Designing an antibody Fv against a Leptospira high-potential iron-sulfur protein

This site on the high-potential iron-sulfur protein from Leptospira poses a mixed chemical problem: leucines and aromatic rings lie among glutamates, glutamines and exposed backbone. An antibody has to cover the nonpolar patches without stranding their polar neighbours. Every structure and binding effect here is computed, not measured.

Target: MGFITKLVAEKKTSAPLPDGLHPVSESDPTAKALGFHQDAKQTDFNLYPERKEPGSKNQFCIHCAQFTKIDENWGKCNIISSGLVSTKGWCSAWSQRT

Starting Fv: VH: QVQLQESGPGLVKPSETLSLTCTVSGYSVTIGRHLNWIRQPFGKGLEWMGYILLEILTQFNPSLKNRVTISRDTSKNQFSLKLSSVTAADTAVYYCARGFSSGIIAYWGQGTTVTVSS VL: DIQMTQSPSSLSASVGDRVTITCRASQDIINQLNWYQQKPGKAPKLLIYYAKYLRSGVPSRFSGSGSGTDYTFTISSLQPEDIATYFCQQSLRGPTTFGGGTKLEIK

Numbering is sequential along each chain. Antibody residues are marked heavy-chain or light-chain; unmarked residues are the target's.

The first mutant combines heavy-chain G32W/I56L/F100G with light-chain I30T. The original glycine hydrogen-bonds through its backbone to A33 and S92, heavy-chain I56 grazes T30, the phenylalanine meets E50, and light-chain I30 meets T98. Of the two, parent sequence and mutant, the parent is by far the better predicted binder. No reliable pose emerges. Crowding by tryptophan or loss of the phenyl ring could be responsible.

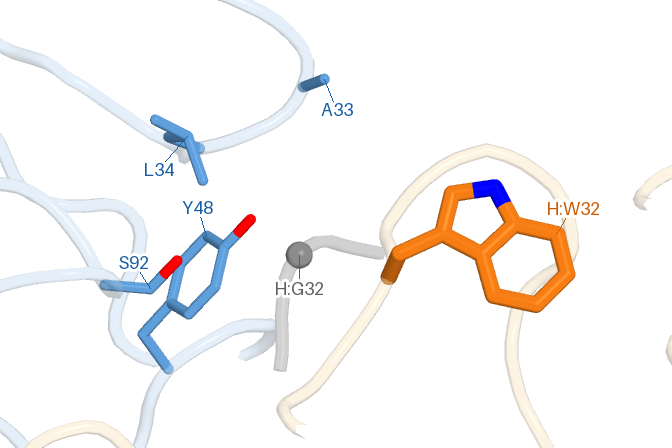
Heavy-chain G32W, old side chain gray and new orange, with target A33, L34, Y48 and S92 in blue. Each close-up shows one of several predicted models, with close polar atoms joined by dashes; only those that persist from model to model count as bonds in the text.

Heavy-chain S102G removes a CDR-H3 side chain resting on W94. Engineered into the parent sequence, it tightens predicted binding and is carried forward. The glycine makes a backbone-to-backbone hydrogen bond with W94, perhaps because its flexibility lets the loop settle closer. Heavy-chain I56 gains packing against T30 and L34, although light-chain hydrogen bonds to G55 and E53 are lost.

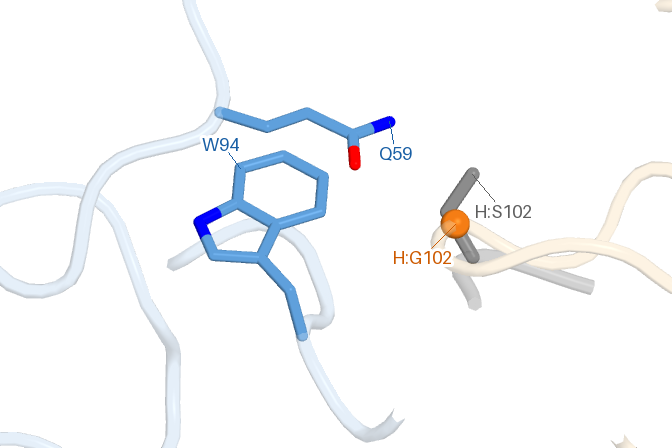
Heavy-chain S102G with target Q59 and W94.

Light-chain Y50S replaces a CDR-L2 tyrosine that covers G55 and hydrogen-bonds to Q59. The modelled grip neither tightens nor loosens appreciably, so the parent sequence stays. Serine only brushes G55, suggesting that the tyrosine's contacts are dispensable.

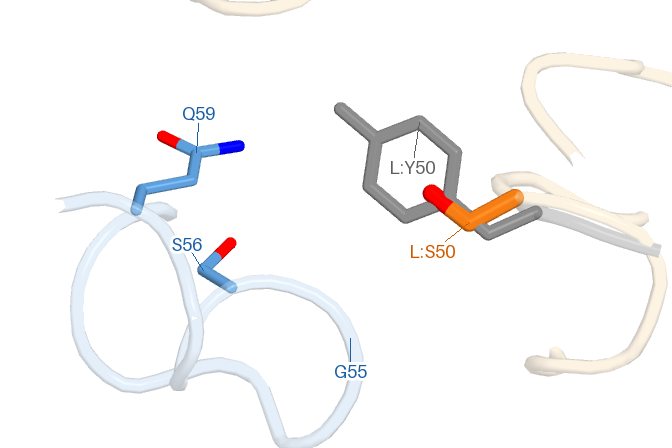
Light-chain Y50S with target G55, S56 and Q59.

Light-chain L92S shortens a CDR-L3 leucine lying against Q96 and T98. Neither mutant nor parent sequence is clearly the better predicted binder, and leucine stays. Serine scarcely reaches either residue, so this packing probably contributes little.

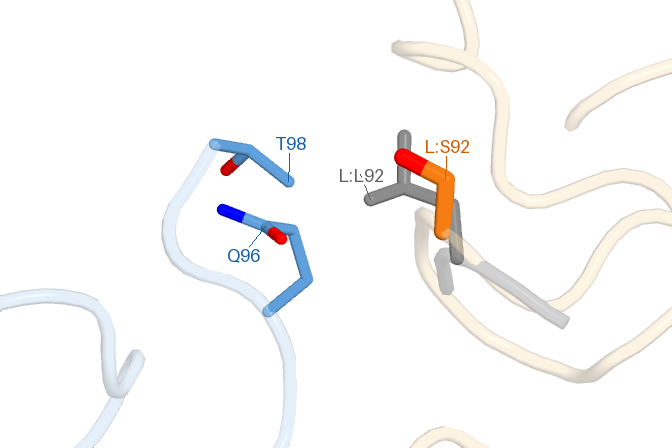
Light-chain L92S with target Q96 and T98.

Heavy-chain T58S/S101K comes with light-chain I30E/Y53L. The threonine has no steady contact, while the serine hydrogen-bonds to Q59 and nestles against S92 and W94. The isoleucine touches T98, and the tyrosine covers P54 and G55. Together, the mutations greatly loosen predicted binding and are dropped. There is no dependable pose; lysine may be too long for the serine's niche, but its effect is not isolated.

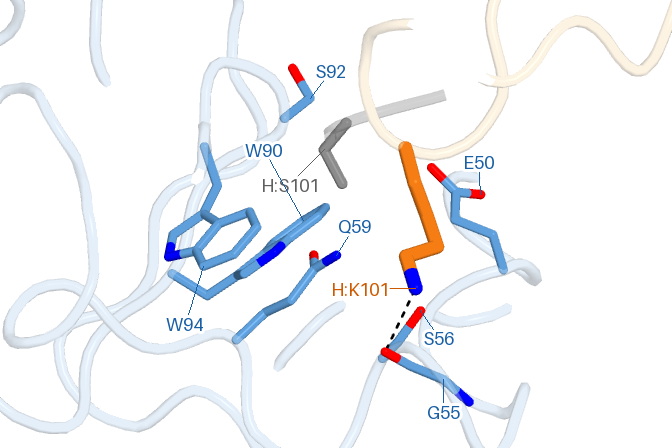
Heavy-chain S101K with target Q59, W90, S92 and W94.

Light-chain Y49M changes a framework tyrosine that lies against E53 and G55 and hydrogen-bonds to E53. The computed grip loosens, and tyrosine stays. Methionine still touches E53 but loses the hydrogen bond and the G55 contact, a plausible cost in this parent sequence.

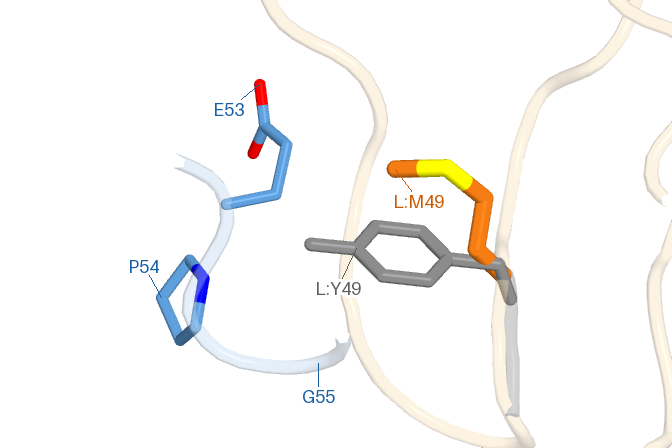
Light-chain Y49M with target E53, P54 and G55.

Heavy-chain R33K/L53I is paired with light-chain Y49H/L92Q. The CDR-H1 arginine bonds to the L47 backbone, leans on Y48 and forms a salt bridge with E50. Heavy-chain L53 touches L34 and A93, the tyrosine E53 and G55, and light-chain L92 Q96 and T98. The parent sequence is the better predicted binder and is retained. Lysine keeps the arginine's contacts and histidine the E53 bond, but isoleucine loses L34 and glutamine only skims the target. The light chain also loses its Q59 bond, so the cost may be shared.

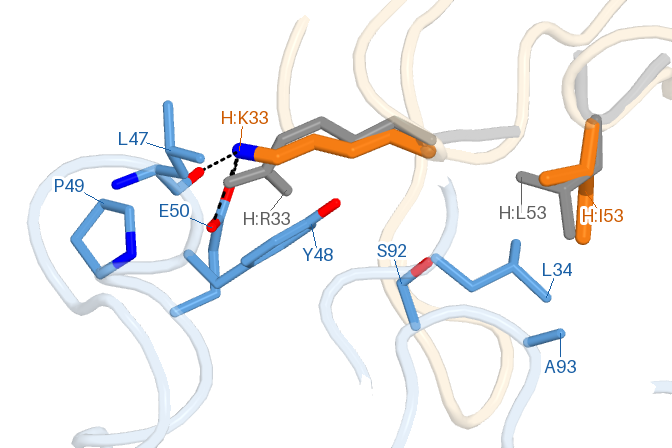
Heavy-chain R33K/L53I with target L34, L47, Y48, E50 and A93.

Light-chain L92Y puts a ring where leucine meets Q96 and T98. The mutation sharply loosens predicted binding and is discarded. Tyrosine keeps only T98, while light-chain I30 loses T98 and light-chain Y49 loses G55. Since serine is tolerated here, bulk that shifts the light chain is the likelier cause.

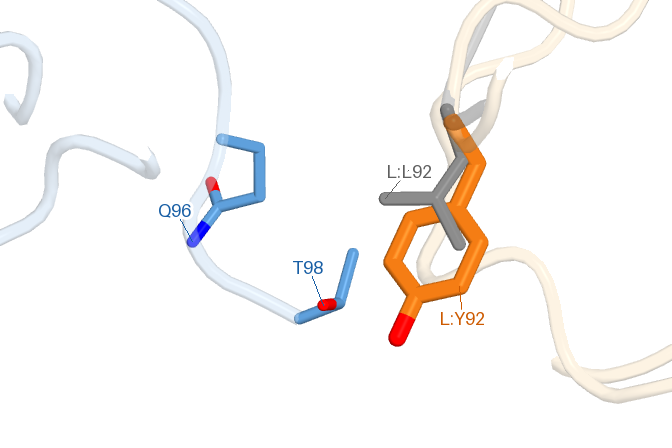
Light-chain L92Y with target Q96 and T98.

Heavy-chain I31L/G32Q/L57P/R98I spans all three heavy-chain loops. The isoleucine contacts L47 and Y48, the glycine bonds to A33 and S92, the leucine grazes I79, and the arginine has no steady partner in this parent. The expected grip is about unchanged, and the set is not kept. The new leucine holds only Y48, glutamine rests on A33 and retains the S92 bond, and the other two make no lasting contact. Heavy-chain position 32 apparently can accommodate a side chain.

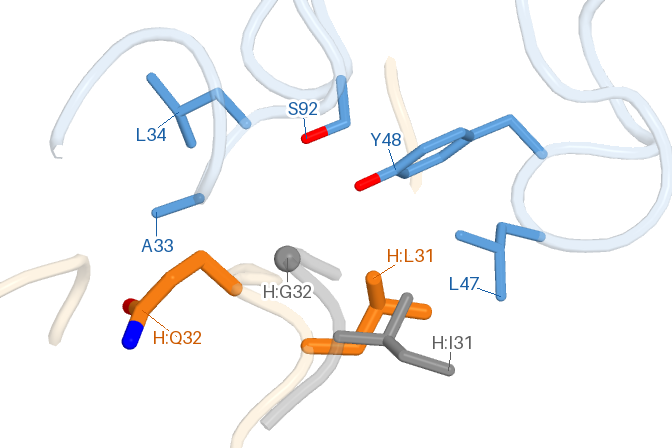
Heavy-chain I31L/G32Q with target A33, L47, Y48 and S92.

Light-chain Y53S removes the CDR-L2 ring covering P54 and G55. Of the two sequences, the parent is predicted to bind better, and it stays. Serine loses P54 and hardly reaches G55, suggesting that proline and glycine offer a surface suited to a flat ring.

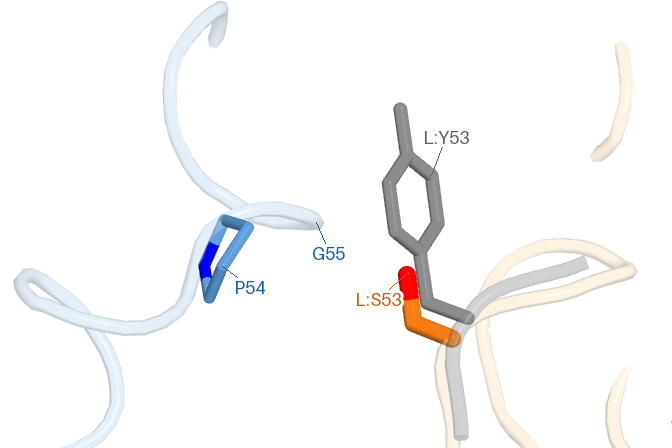
Light-chain Y53S with target P54 and G55.

Heavy-chain R33Y/T58Y/F100Y accompanies light-chain Y53Q. The arginine engages L47, Y48 and E50, the threonine nothing steadily, the phenylalanine E50, and the light-chain tyrosine P54 and G55. Built into the parent sequence, these mutations greatly weaken modelled binding and are dropped. Most contacts survive, but the arginine's E50 salt bridge and the ring over P54 are gone; either loss could matter.

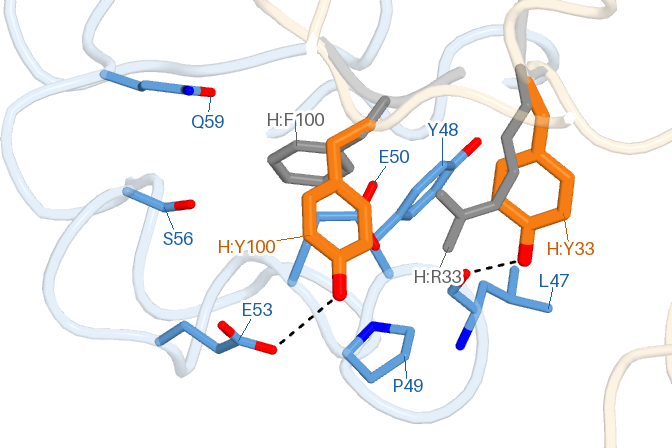
Heavy-chain R33Y/F100Y with target L47, Y48 and E50.

Heavy-chain F100M swaps the CDR-H3 ring against E50 for a flexible side chain. The predicted grip holds roughly steady, and phenylalanine stays. Methionine also lies against E50, so aromaticity seems unnecessary here.

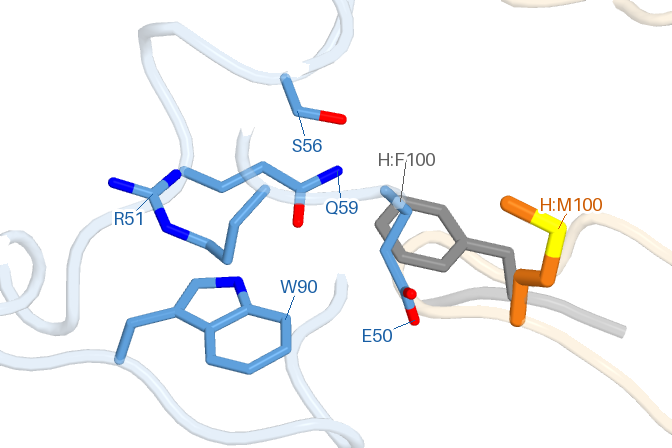
Heavy-chain F100M with target E50, R51 and W90.

Heavy-chain G32A adds a methyl to the CDR-H1 glycine bonded to A33 and S92. Of the two, the mutant is the better predicted binder and becomes the parent sequence. Alanine touches L34, its backbone bonds to Y48 instead, and heavy-chain F100 also reaches Y48. The methyl probably fills a small nonpolar gap and reseats the loop.

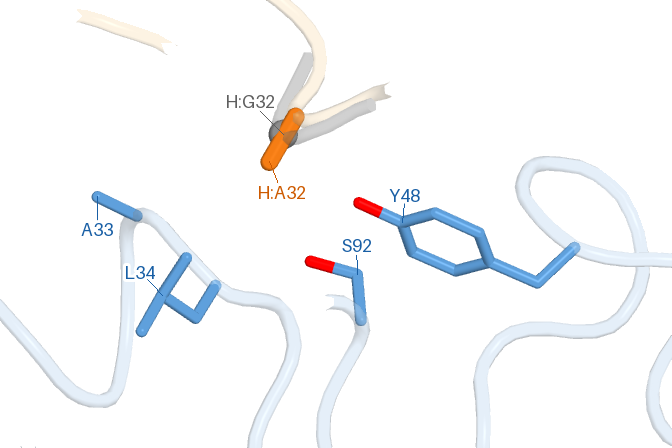
Heavy-chain G32A with target A33, L34, Y48 and S92.

Heavy-chain F100E/S101T joins light-chain Y49R/Y53F. The parent's phenylalanine now contacts Y48, E50, R51 and W90, and its serine Q59, S92 and W94. Light-chain Y49 bonds to E53 and touches G55, while light-chain Y53 covers P54 and G55. The combination tightens computed binding and is carried forward. Threonine keeps a Q59 hydrogen bond and adds W90 packing, which may help, and the new phenylalanine still covers P54 and G55. Yet glutamate sits near the like-charged E50, arginine merely grazes E50, and both the heavy-chain G102 bond to W94 and a heavy-chain R98 salt bridge to E50 disappear. The contacts do not fully explain the gain, and no single mutation can be credited.

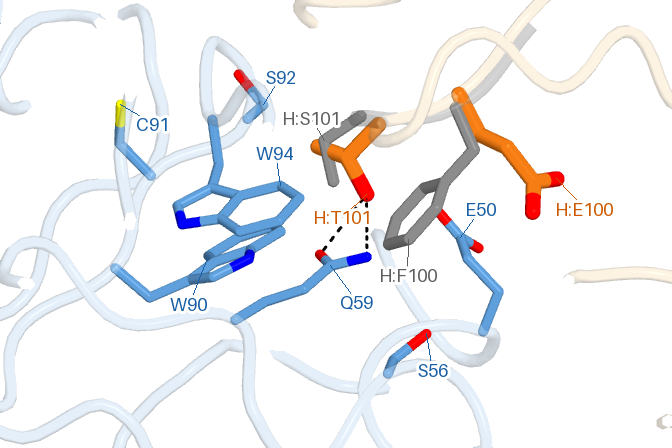
Heavy-chain F100E/S101T with target E50, Q59, W90 and W94.

Light-chain F53Y restores the hydroxyl on the ring over P54 and G55. The modelled grip neither tightens nor loosens noticeably, and phenylalanine stays. Both rings make the same contacts, so the hydroxyl appears unimportant.

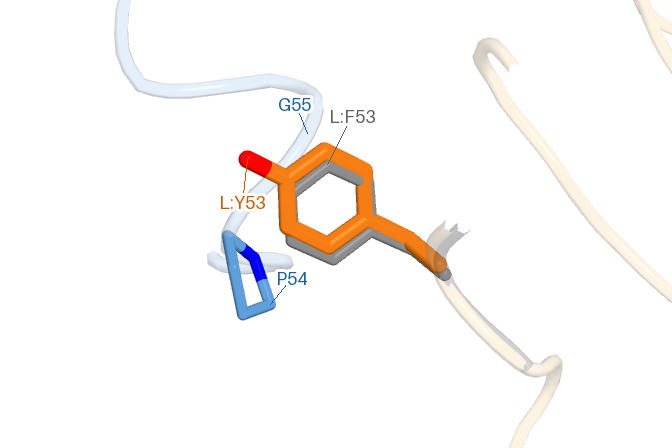
Light-chain F53Y with target P54 and G55.

The best design carries heavy-chain G32A/F100E/S101T/S102G and light-chain Y49R/Y53F. Its interface is confidently modelled, and it is predicted to bind far better than the starting Fv.

Final Fv: VH: QVQLQESGPGLVKPSETLSLTCTVSGYSVTIARHLNWIRQPFGKGLEWMGYILLEILTQFNPSLKNRVTISRDTSKNQFSLKLSSVTAADTAVYYCARGETGGIIAYWGQGTTVTVSS VL: DIQMTQSPSSLSASVGDRVTITCRASQDIINQLNWYQQKPGKAPKLLIRYAKFLRSGVPSRFSGSGSGTDYTFTISSLQPEDIATYFCQQSLRGPTTFGGGTKLEIK

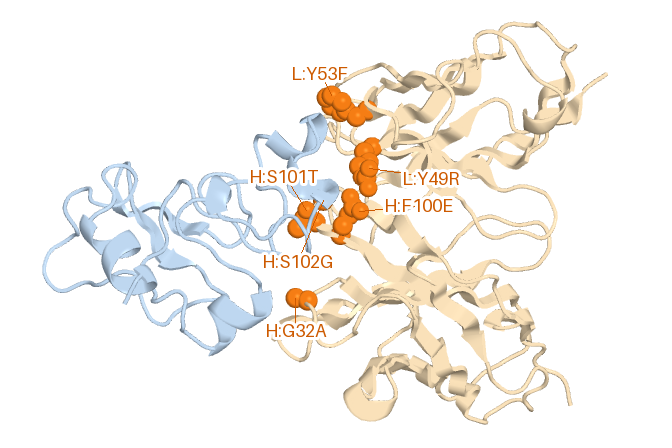
The final complex, target pale blue and antibody pale orange, with side chains that differ from the start as orange spheres.

For this target, the predictions favor compact heavy-chain residues at close contacts: alanine at 32 against L34, glycine at 102 beside W94, and threonine or serine at 101 bonding to Q59. They also favor an aromatic ring at light-chain 53 over P54 and G55. With less direct support, they favor keeping heavy-chain R33 paired with E50 and heavy-chain L53 against L34 and A93. Heavy-chain 100 and light-chain 50 appear more forgiving.

The predictions argue against tyrosine at light-chain 92, serine at light-chain 53 and methionine at light-chain 49, although arginine is accepted there alongside other mutations. Tryptophan at heavy-chain 32 and lysine at heavy-chain 101 are also suspect, on the evidence of combined mutants only.